Side-chain choices in a minibinder against a cyanobacterial ABC transporter substrate-binding protein

The target, an ABC transporter substrate-binding protein from Cyanobacteriota: MVLPTGFPEPAQIGVIEVKQYPQYRAVTYTHAGDLRQATGIAFNPLFQHISNNQIAMTTPVEARYTETSGQIDALPQAKVSFLYPAPNIAPSSVNSAVEITDTSPMTVVSIGVGGAYTWESYENNLQKLKDWLQEHPEYEIVGSPRRFFYNSPMTPEATKISEVQIPIKCR

The starting minibinder, 74 residues long: DAEFERLFAEFLESLSDRQFDRVLSFYERRYQRAFNRLMNADDDTADIQIAFLLFVAPFLNIVKRVGFRRRARQ

Co-folded model of the target and the binder:
């Protein structure tokens, strides 16, 4: 599978870098409830969308999570997305279970992650990015954290690659 | 990778309609089986079933896109 047009390569495992993403289009499924189940539940609606619209499958898969700090009554949400190969591809039909999202170019701070896609790994690597940002006050957080899952089905677990990212801008 | 996907698509284009339908049915059944297992999985086994879907889905995606092109030429 290939990256969307203009996407940078995955970060090396353990490396923190600031990098730029171009505008991109995606099909997005929103899951409310247990965030650990989000990717599995989202997979079929997302796959049916790209199949019904003859859209090539890409890597990575994107997950964004609603930050719920201080919110007791709010149900947590995950937005899981399959990314279009190019932002100018128009779907002919869109099921009500999913939505088309267009994302403007953005800057992120990113960390490369190896191994299993556990929630503990996500939280640990997210904290590393937050600690890094405290040492780099020229950057301001401007969006919710996200994960990119680059997993090849044939890849051994020890060589699985993902990223944790925080959208930022220069002050 | 991109070269494998191109070669697989070329192979699929070369098949008779009957041969192509058998390949499509094979991948559709494997996808449906993996999806059904995921829907019946508990939290501890869901990652295993997602891995099965990730194995099958790229092939099925290519097969379906070739199928669309084949129908468009008829």
């Amino acid at each position: 599978m290939v990256l969307p047009t203009g996407f940078p390569e995955p970060a090396q495992i353990g490396v923190i870098e600031v990098k730029q993403y171009p505008q991109y289009r995606a099909v997005t499924y929103t899951h409310a409830g247990d965030l650990r189940q989000a990717t599995g539940i989202a997979f079929n609606p997302l796959f049916q969308h790209i199949s019904n619209n003859q859209i090539a499958m890409t890597t990575p898969v994107e997950a964004r999570y609603t930050e719920t700090s201080g919110q007791i009554d709010a149900l947590p949400q995950a937005k899981v997305s399959f990314l279009y190969p190019a932002p100018n591809i128009a779907p002919s039909s869109v099921n009500s279970a999913v939505e088309i999202t267009d994302t403007s170019p953005m800057t992120v701070v990113s960390i490369g992650v190896g191994g299993a896609y556990t929630w503990e790994s996500y939280e640990n690597n997210l904290q590393k990015l937050k600690d890094w940002l405290q040492e780099h006050p020229e950057y301001e957080i401007v969006g919710s954290p996200r994960r990119f899952f680059y997993n090849s089905p044939m890849t051994p677990e020890a060589t699985k690659i993902s990223e944790v990212q925080i959208p930022i801008k220069c002050r | 990778d991109a070269e494998f996907e191109r070669l697989f698509a070329e192979f699929l284009e070369s098949l008779s309609d009957r041969q192509f339908d058998r390949v499509l049915s094979f991948y559709e059944r494997r996808y449906q089986r993996a999806f059904n297992r995921l829907m019946n999985a508990d939290d501890d086994t869901a990652d295993i079933q997602i891995a099965f879907l990730l194995f099958v889905a790229p092939f099925l995606n290519i097969v379906k896109r070739v199928g669309f092109r084949r129908r468009a030429r008829q």

The site centres on a target helix bearing Gly40, Phe43, Asn44 and Phe47, together with the loop that follows it, including Gln54 to Met57, and another loop around Pro153. The binder meets this surface with its second and third helices. Nothing here comes from experiment: structures and binding effects alike are computed predictions. Each variant is made from the current lead, initially the starting design, and compared with it. All mutations are in the binder.

1. Y31F removes the hydroxyl from Tyr31 in helix 2, which rests against target Phe43 and Phe47 and hydrogen-bonds to Asn44. The mutation is predicted to be very harmful, and the binder can no longer be placed reliably. Since the ring is retained, the hydrogen bond is probably what is missed.

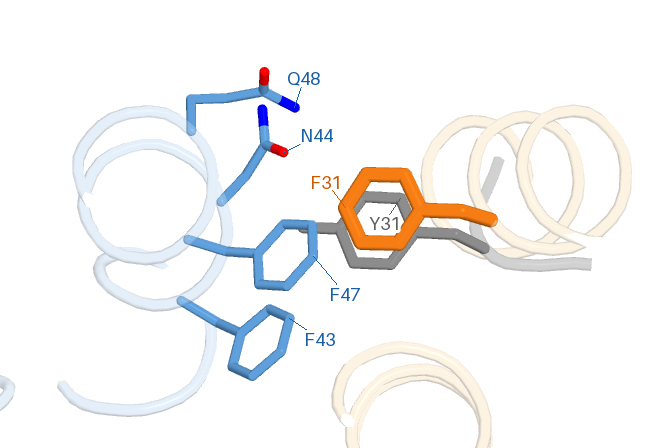
Y31F, with the old side chain in gray, the new one in orange, and target Phe43, Asn44, Phe47 and Gln48 in blue. Each close-up shows one of several predicted models, with close polar atoms joined by dashes; the text follows the consensus of the predictions, so the two can differ.

2. L60Y puts an aromatic ring in place of Leu60, a helix 3 residue lying against target Phe47. The modelled interface deteriorates sharply, leaving no well-defined complex. Tyrosine may be too large or too polar for the space that leucine fills.

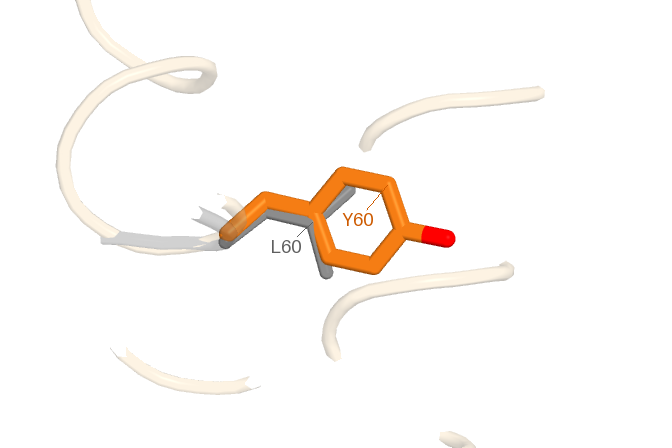
L60Y, with the previous binder superposed on the new pose.

3. A57I enlarges Ala57, which sits on helix 3 among target Phe43, Phe47 and Met57. This is predicted to be severely damaging, and no dependable binding mode emerges. Although the surroundings are hydrophobic, the helix seems to approach too closely to admit isoleucine.

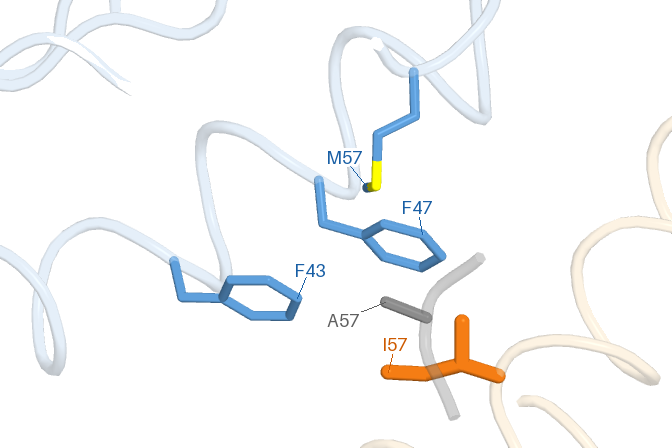
A57I among target Phe43, Phe47 and Met57.

4. A57V makes a smaller addition to the same alanine, facing the same hydrophobic cluster. Here too the modelled interface deteriorates greatly, and the binder's placement is uncertain. The two results suggest a tight steric limit, although both replacements are also β-branched and less favorable in a helix than alanine.

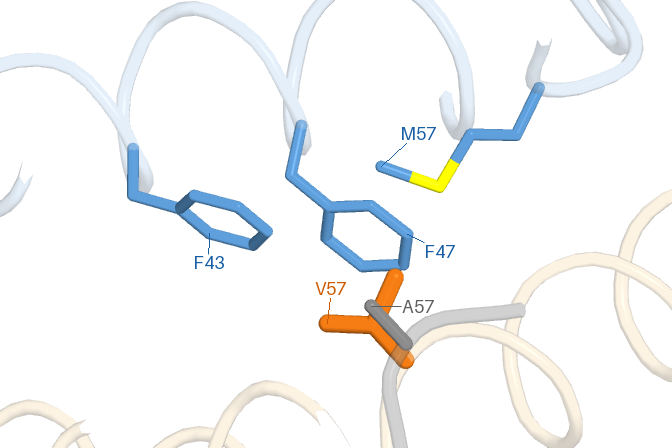
A57V among target Phe43, Phe47 and Met57.

5. L54M changes Leu54 of helix 3, which contacts target Phe43 and Pro153. The mutation is predicted to be helpful, and this variant becomes the current lead. Met54 keeps both partners, while a few contacts elsewhere lapse, including that of binder Leu38 with target Gly40. Binder Asp43 also no longer sits near the like charge of target Asp34. That relief, or a better fit of the flexible methionine, could account for the gain.

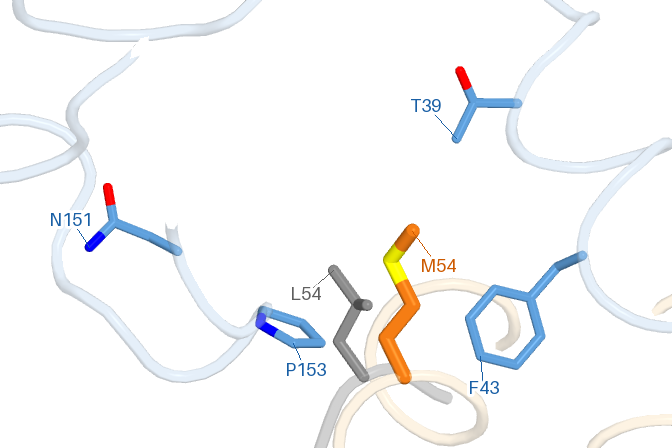
L54M with target Thr39, Phe43, Asn151 and Pro153.

6. K64L replaces a charged helix 3 residue that only grazes target Ser51 and Gln54. It is predicted to be highly damaging, with no trustworthy arrangement of the two proteins. The slight contacts of Lys64 do not explain so large an effect.

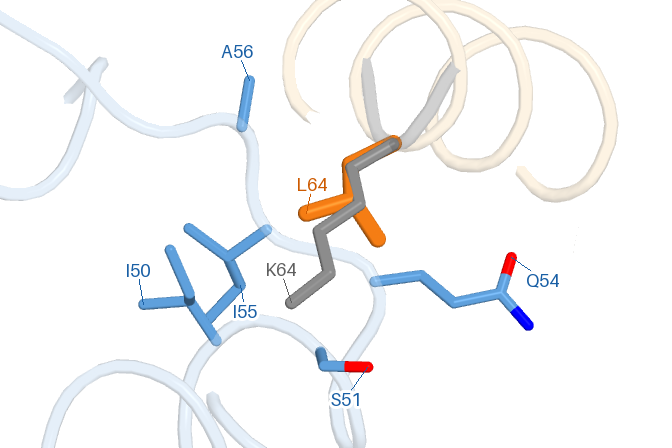
K64L near target Ile50, Ser51, Gln54, Ile55 and Ala56, with the previous binder superposed on the new pose.

7. F59I alters Phe59, a helix 3 residue without a consistent partner on the target. The change is predicted to be harmless but brings no clear gain, so it is not carried forward. Ile59 makes no lasting target contact either, which probably explains the indifference.

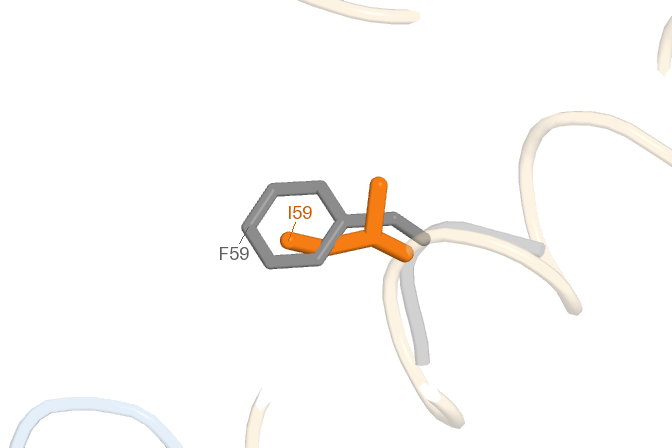
Close-up of F59I on the binder.

8. A51F+F68S changes two positions in helix 3: Ala51, which brushes target Pro153, and Phe68, which leans on target Gln54. The modelled interface deteriorates markedly. Phe51 still hardly reaches the proline, and Ser68 stays against the glutamine. Bulk may have been added where it buys nothing and removed where it was useful, but the effects cannot be separated.

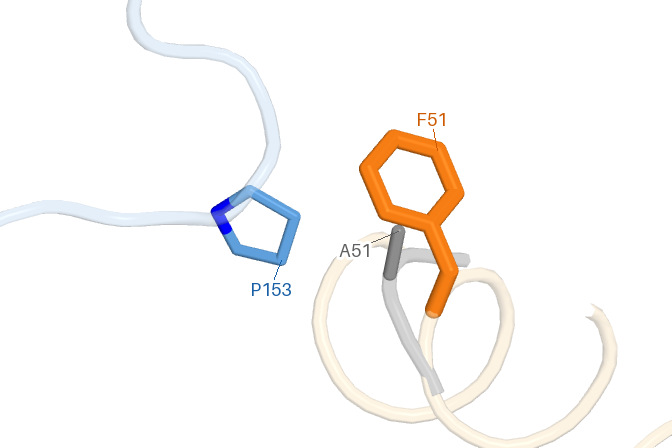
A51F beside target Pro153.

9. F35Y+L60R adds a hydroxyl to Phe35 of helix 2, next to target Asn44, and puts a charge in place of Leu60, next to target Phe47. The pair is predicted to be very harmful and yields no reliable complex. Arginine at a hydrophobic contact is a plausible cause, though F35Y may contribute.

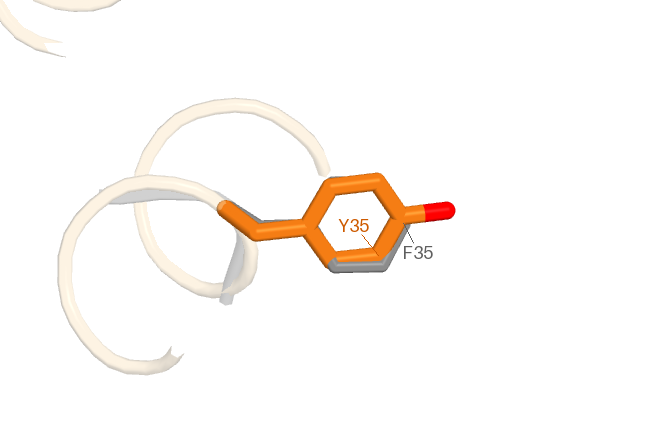
F35Y, with the previous binder overlaid on the new pose.

10. M54R+F68E introduces charges at Met54, which touches target Phe43 and Pro153, and at Phe68, which touches target Gln54. Together they are predicted to be severely damaging, and the binder's position becomes ill-defined. Burying arginine between nonpolar residues is probably costly, but neither mutation is tested alone.

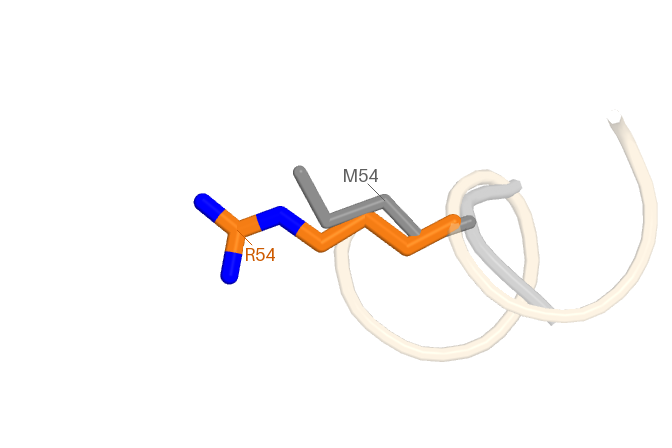
M54R, with the previous binder overlaid on the new pose.

11. L60I exchanges the leucine against target Phe47 for its isomer. The modelled interface deteriorates substantially. Ile60 still reaches the same ring, so the contacts alone do not explain the result. Branching nearer the backbone may spoil the fit or the helix, in keeping with a position sensitive to shape.

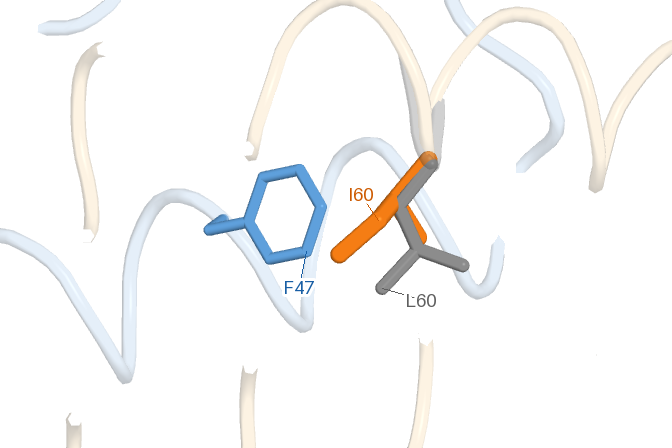
L60I against target Phe47.

12. F68H places a smaller, more polar ring where Phe68 meets target Gln54. This is predicted to be tolerated, with little change either way, and the current lead keeps phenylalanine. His68 preserves the contact, suggesting that either flat ring can serve beside this polar residue.

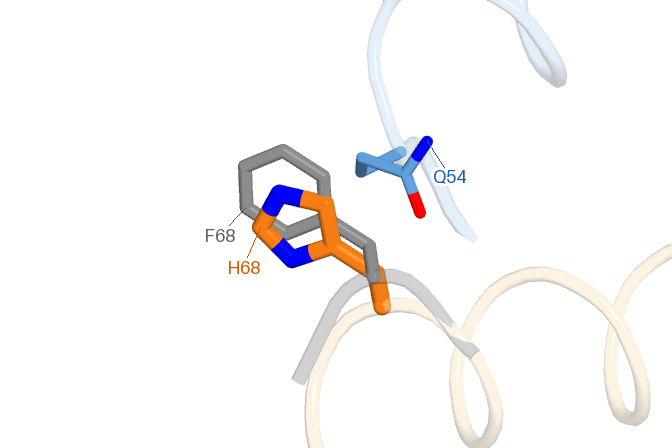
F68H beside target Gln54.

13. N61S shortens Asn61 of helix 3, which hydrogen-bonds to the backbone of target Ile55 and Met57 and nestles against Ala56 and Met57. The mutation is predicted to be strongly harmful, and no convincing pose remains. Serine is probably too short to reproduce the amide's bonds to the loop.

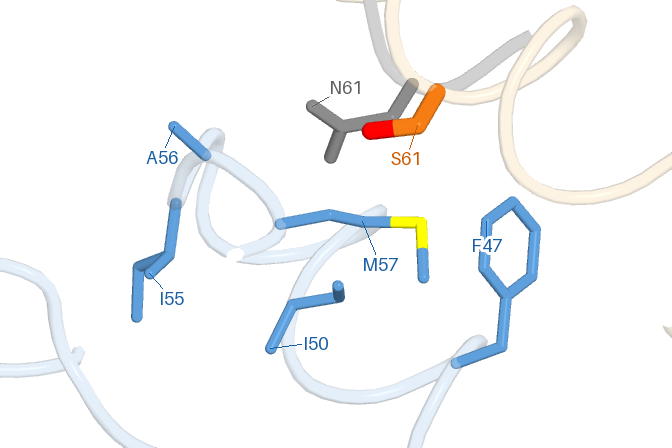
N61S with target Phe47, Ile50, Ile55, Ala56 and Met57.

14. I50F enlarges Ile50, a helix 3 residue lying over target Gly40. The modelled interface improves greatly, making this variant the current lead. The binder shifts, and Phe50 settles against target Thr39, Phe43, Tyr117 and Phe149, while binder Leu38 and Met39 cover target Gly40. Joining this aromatic cluster apparently outweighs the contacts lost between binder Met54 and target Phe43, and between binder Phe55 and target Met154.

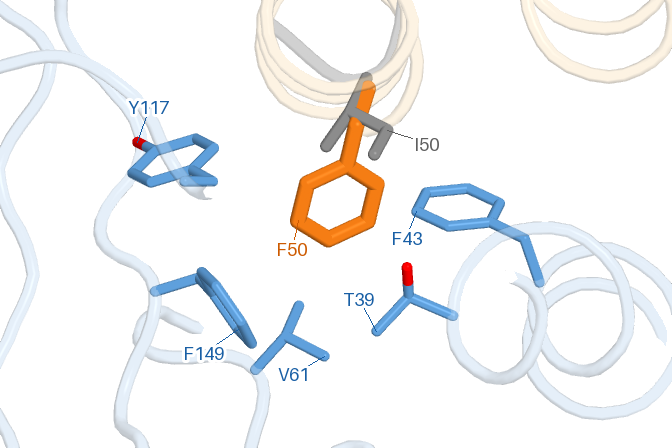
I50F among target Thr39, Phe43, Val61, Tyr117 and Phe149, with the previous binder superposed on the new pose.

15. I48M+R65K alters helix 3 at Ile48, which contacts target Glu157, and at Arg65, which lies along target Gln54 and Ala56. The combination is predicted to be harmless, without clear benefit, and is not retained. Met48 touches target Pro156 instead, Lys65 keeps only the glutamine, and binder Asn61 loses its hydrogen bond to target Met57 while gaining contact with target Ile50. These changes may be minor or may offset each other.

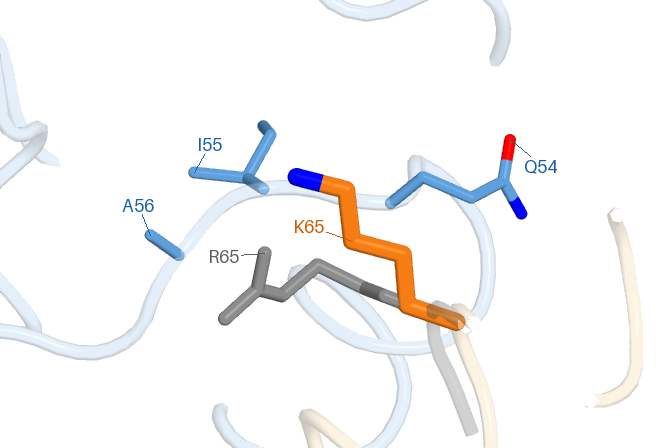
R65K beside target Gln54, Ile55 and Ala56.

16. A51I+N61Y enlarges both Ala51, now against target Pro156 and Lys160, and Asn61, the partner of the target backbone at Ile55 and Met57. The modelled interface deteriorates steeply. In a shifted pose, Ile51 only skims target Pro153 and Met154. Tyr61 contacts target Phe47, Ser51 and Met57 but keeps only the hydrogen bond to Ile55, and binder Asp47 loses its bond to the backbone of target Tyr117. Extra bulk at either position may push the helix out of register.

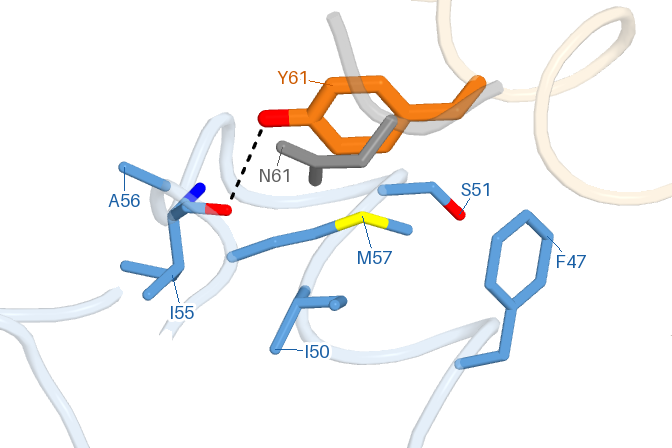
N61Y with target Phe47, Ile50, Ser51, Ile55, Ala56 and Met57.

17. F55K+P58M replaces two helix 3 residues: Phe55, against target Pro153, and Pro58, against target Met57. The pair is predicted to be advantageous and enters the current lead. Both old contacts survive. Lys55 adds a hydrogen bond to the backbone of target Thr155 and a salt bridge with Glu157, while Met58 extends to target Thr59, Asn151, Ser152 and Pro153. Binder Phe4 and Phe52 also gain contacts on the Pro153 loop. Charge pairing, fuller packing and removal of a proline from a helix could all contribute, so neither mutation can take the credit alone.

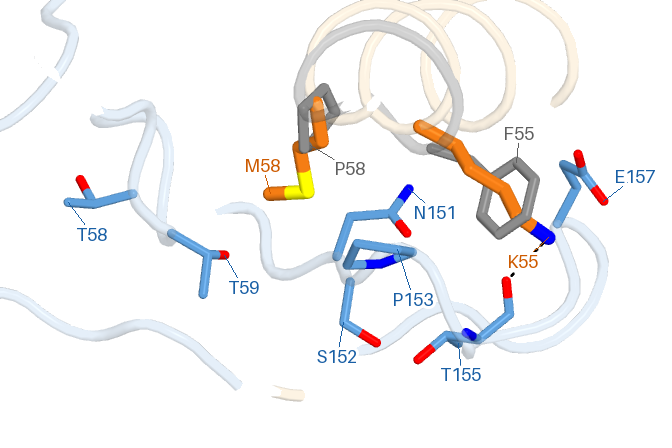
F55K+P58M with target Thr58, Thr59, Asn151, Ser152, Pro153, Thr155 and Glu157.

18. R65F substitutes an aromatic ring for the arginine lying along target Gln54 and Ala56. This is predicted to be harmful, and the current lead stands. Phe65 touches only the glutamine. Lysine also lost the alanine contact, in a tolerated pair, so the cost here may lie in giving up charge or flexibility.

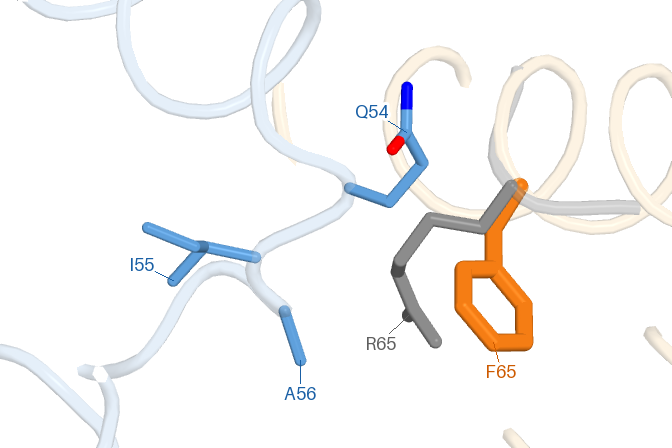
R65F beside target Gln54, Ile55 and Ala56.

The best design overall carries I50F+L54M+F55K+P58M. It ranks far above the start, and its interface is predicted with confidence.

Its sequence: DAEFERLFAEFLESLSDRQFDRVLSFYERRYQRAFNRLMNADDDTADIQFAFLMKVAMFLNIVKRVGFRRRARQ

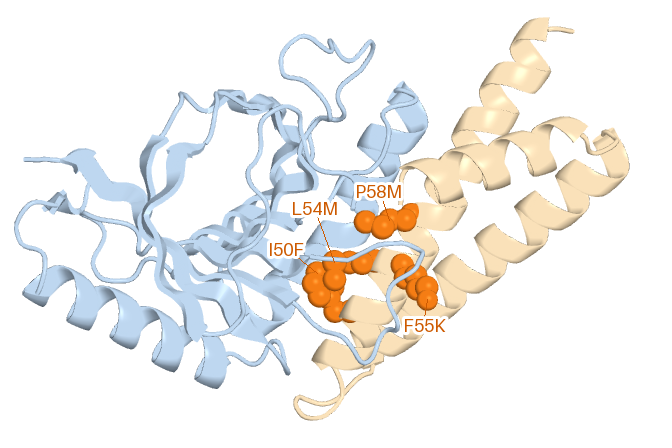
The final complex, with the target in pale blue, the binder in pale orange, and side chains that differ from the start as orange spheres.

Against this target, the predictions favor a closely fitted hydrophobic face over target Phe43 and Phe47. On the binder, that means an aromatic ring at position 50 reaching target Tyr117 and Phe149, a flexible methionine at 54, a small alanine at 57 and leucine at 60. Two polar anchors appear to hold this face in place: the hydroxyl of binder Tyr31, bonded to target Asn44, and the amide of binder Asn61, bonded to the target backbone at Ile55 and Met57. Binder Lys55 and Met58 are favored as a pair, offering a positive charge to target Glu157 and a long nonpolar chain to the adjoining surface.

The predictions leave some freedom at binder position 59 and accept histidine at 68. They argue against larger, branched residues at 57, even a conservative exchange at 60, loss of either polar anchor, and hydrophobic replacements for Lys64 or Arg65. Charges at 54 or 60 also look unfavorable, although that evidence comes only from paired mutations.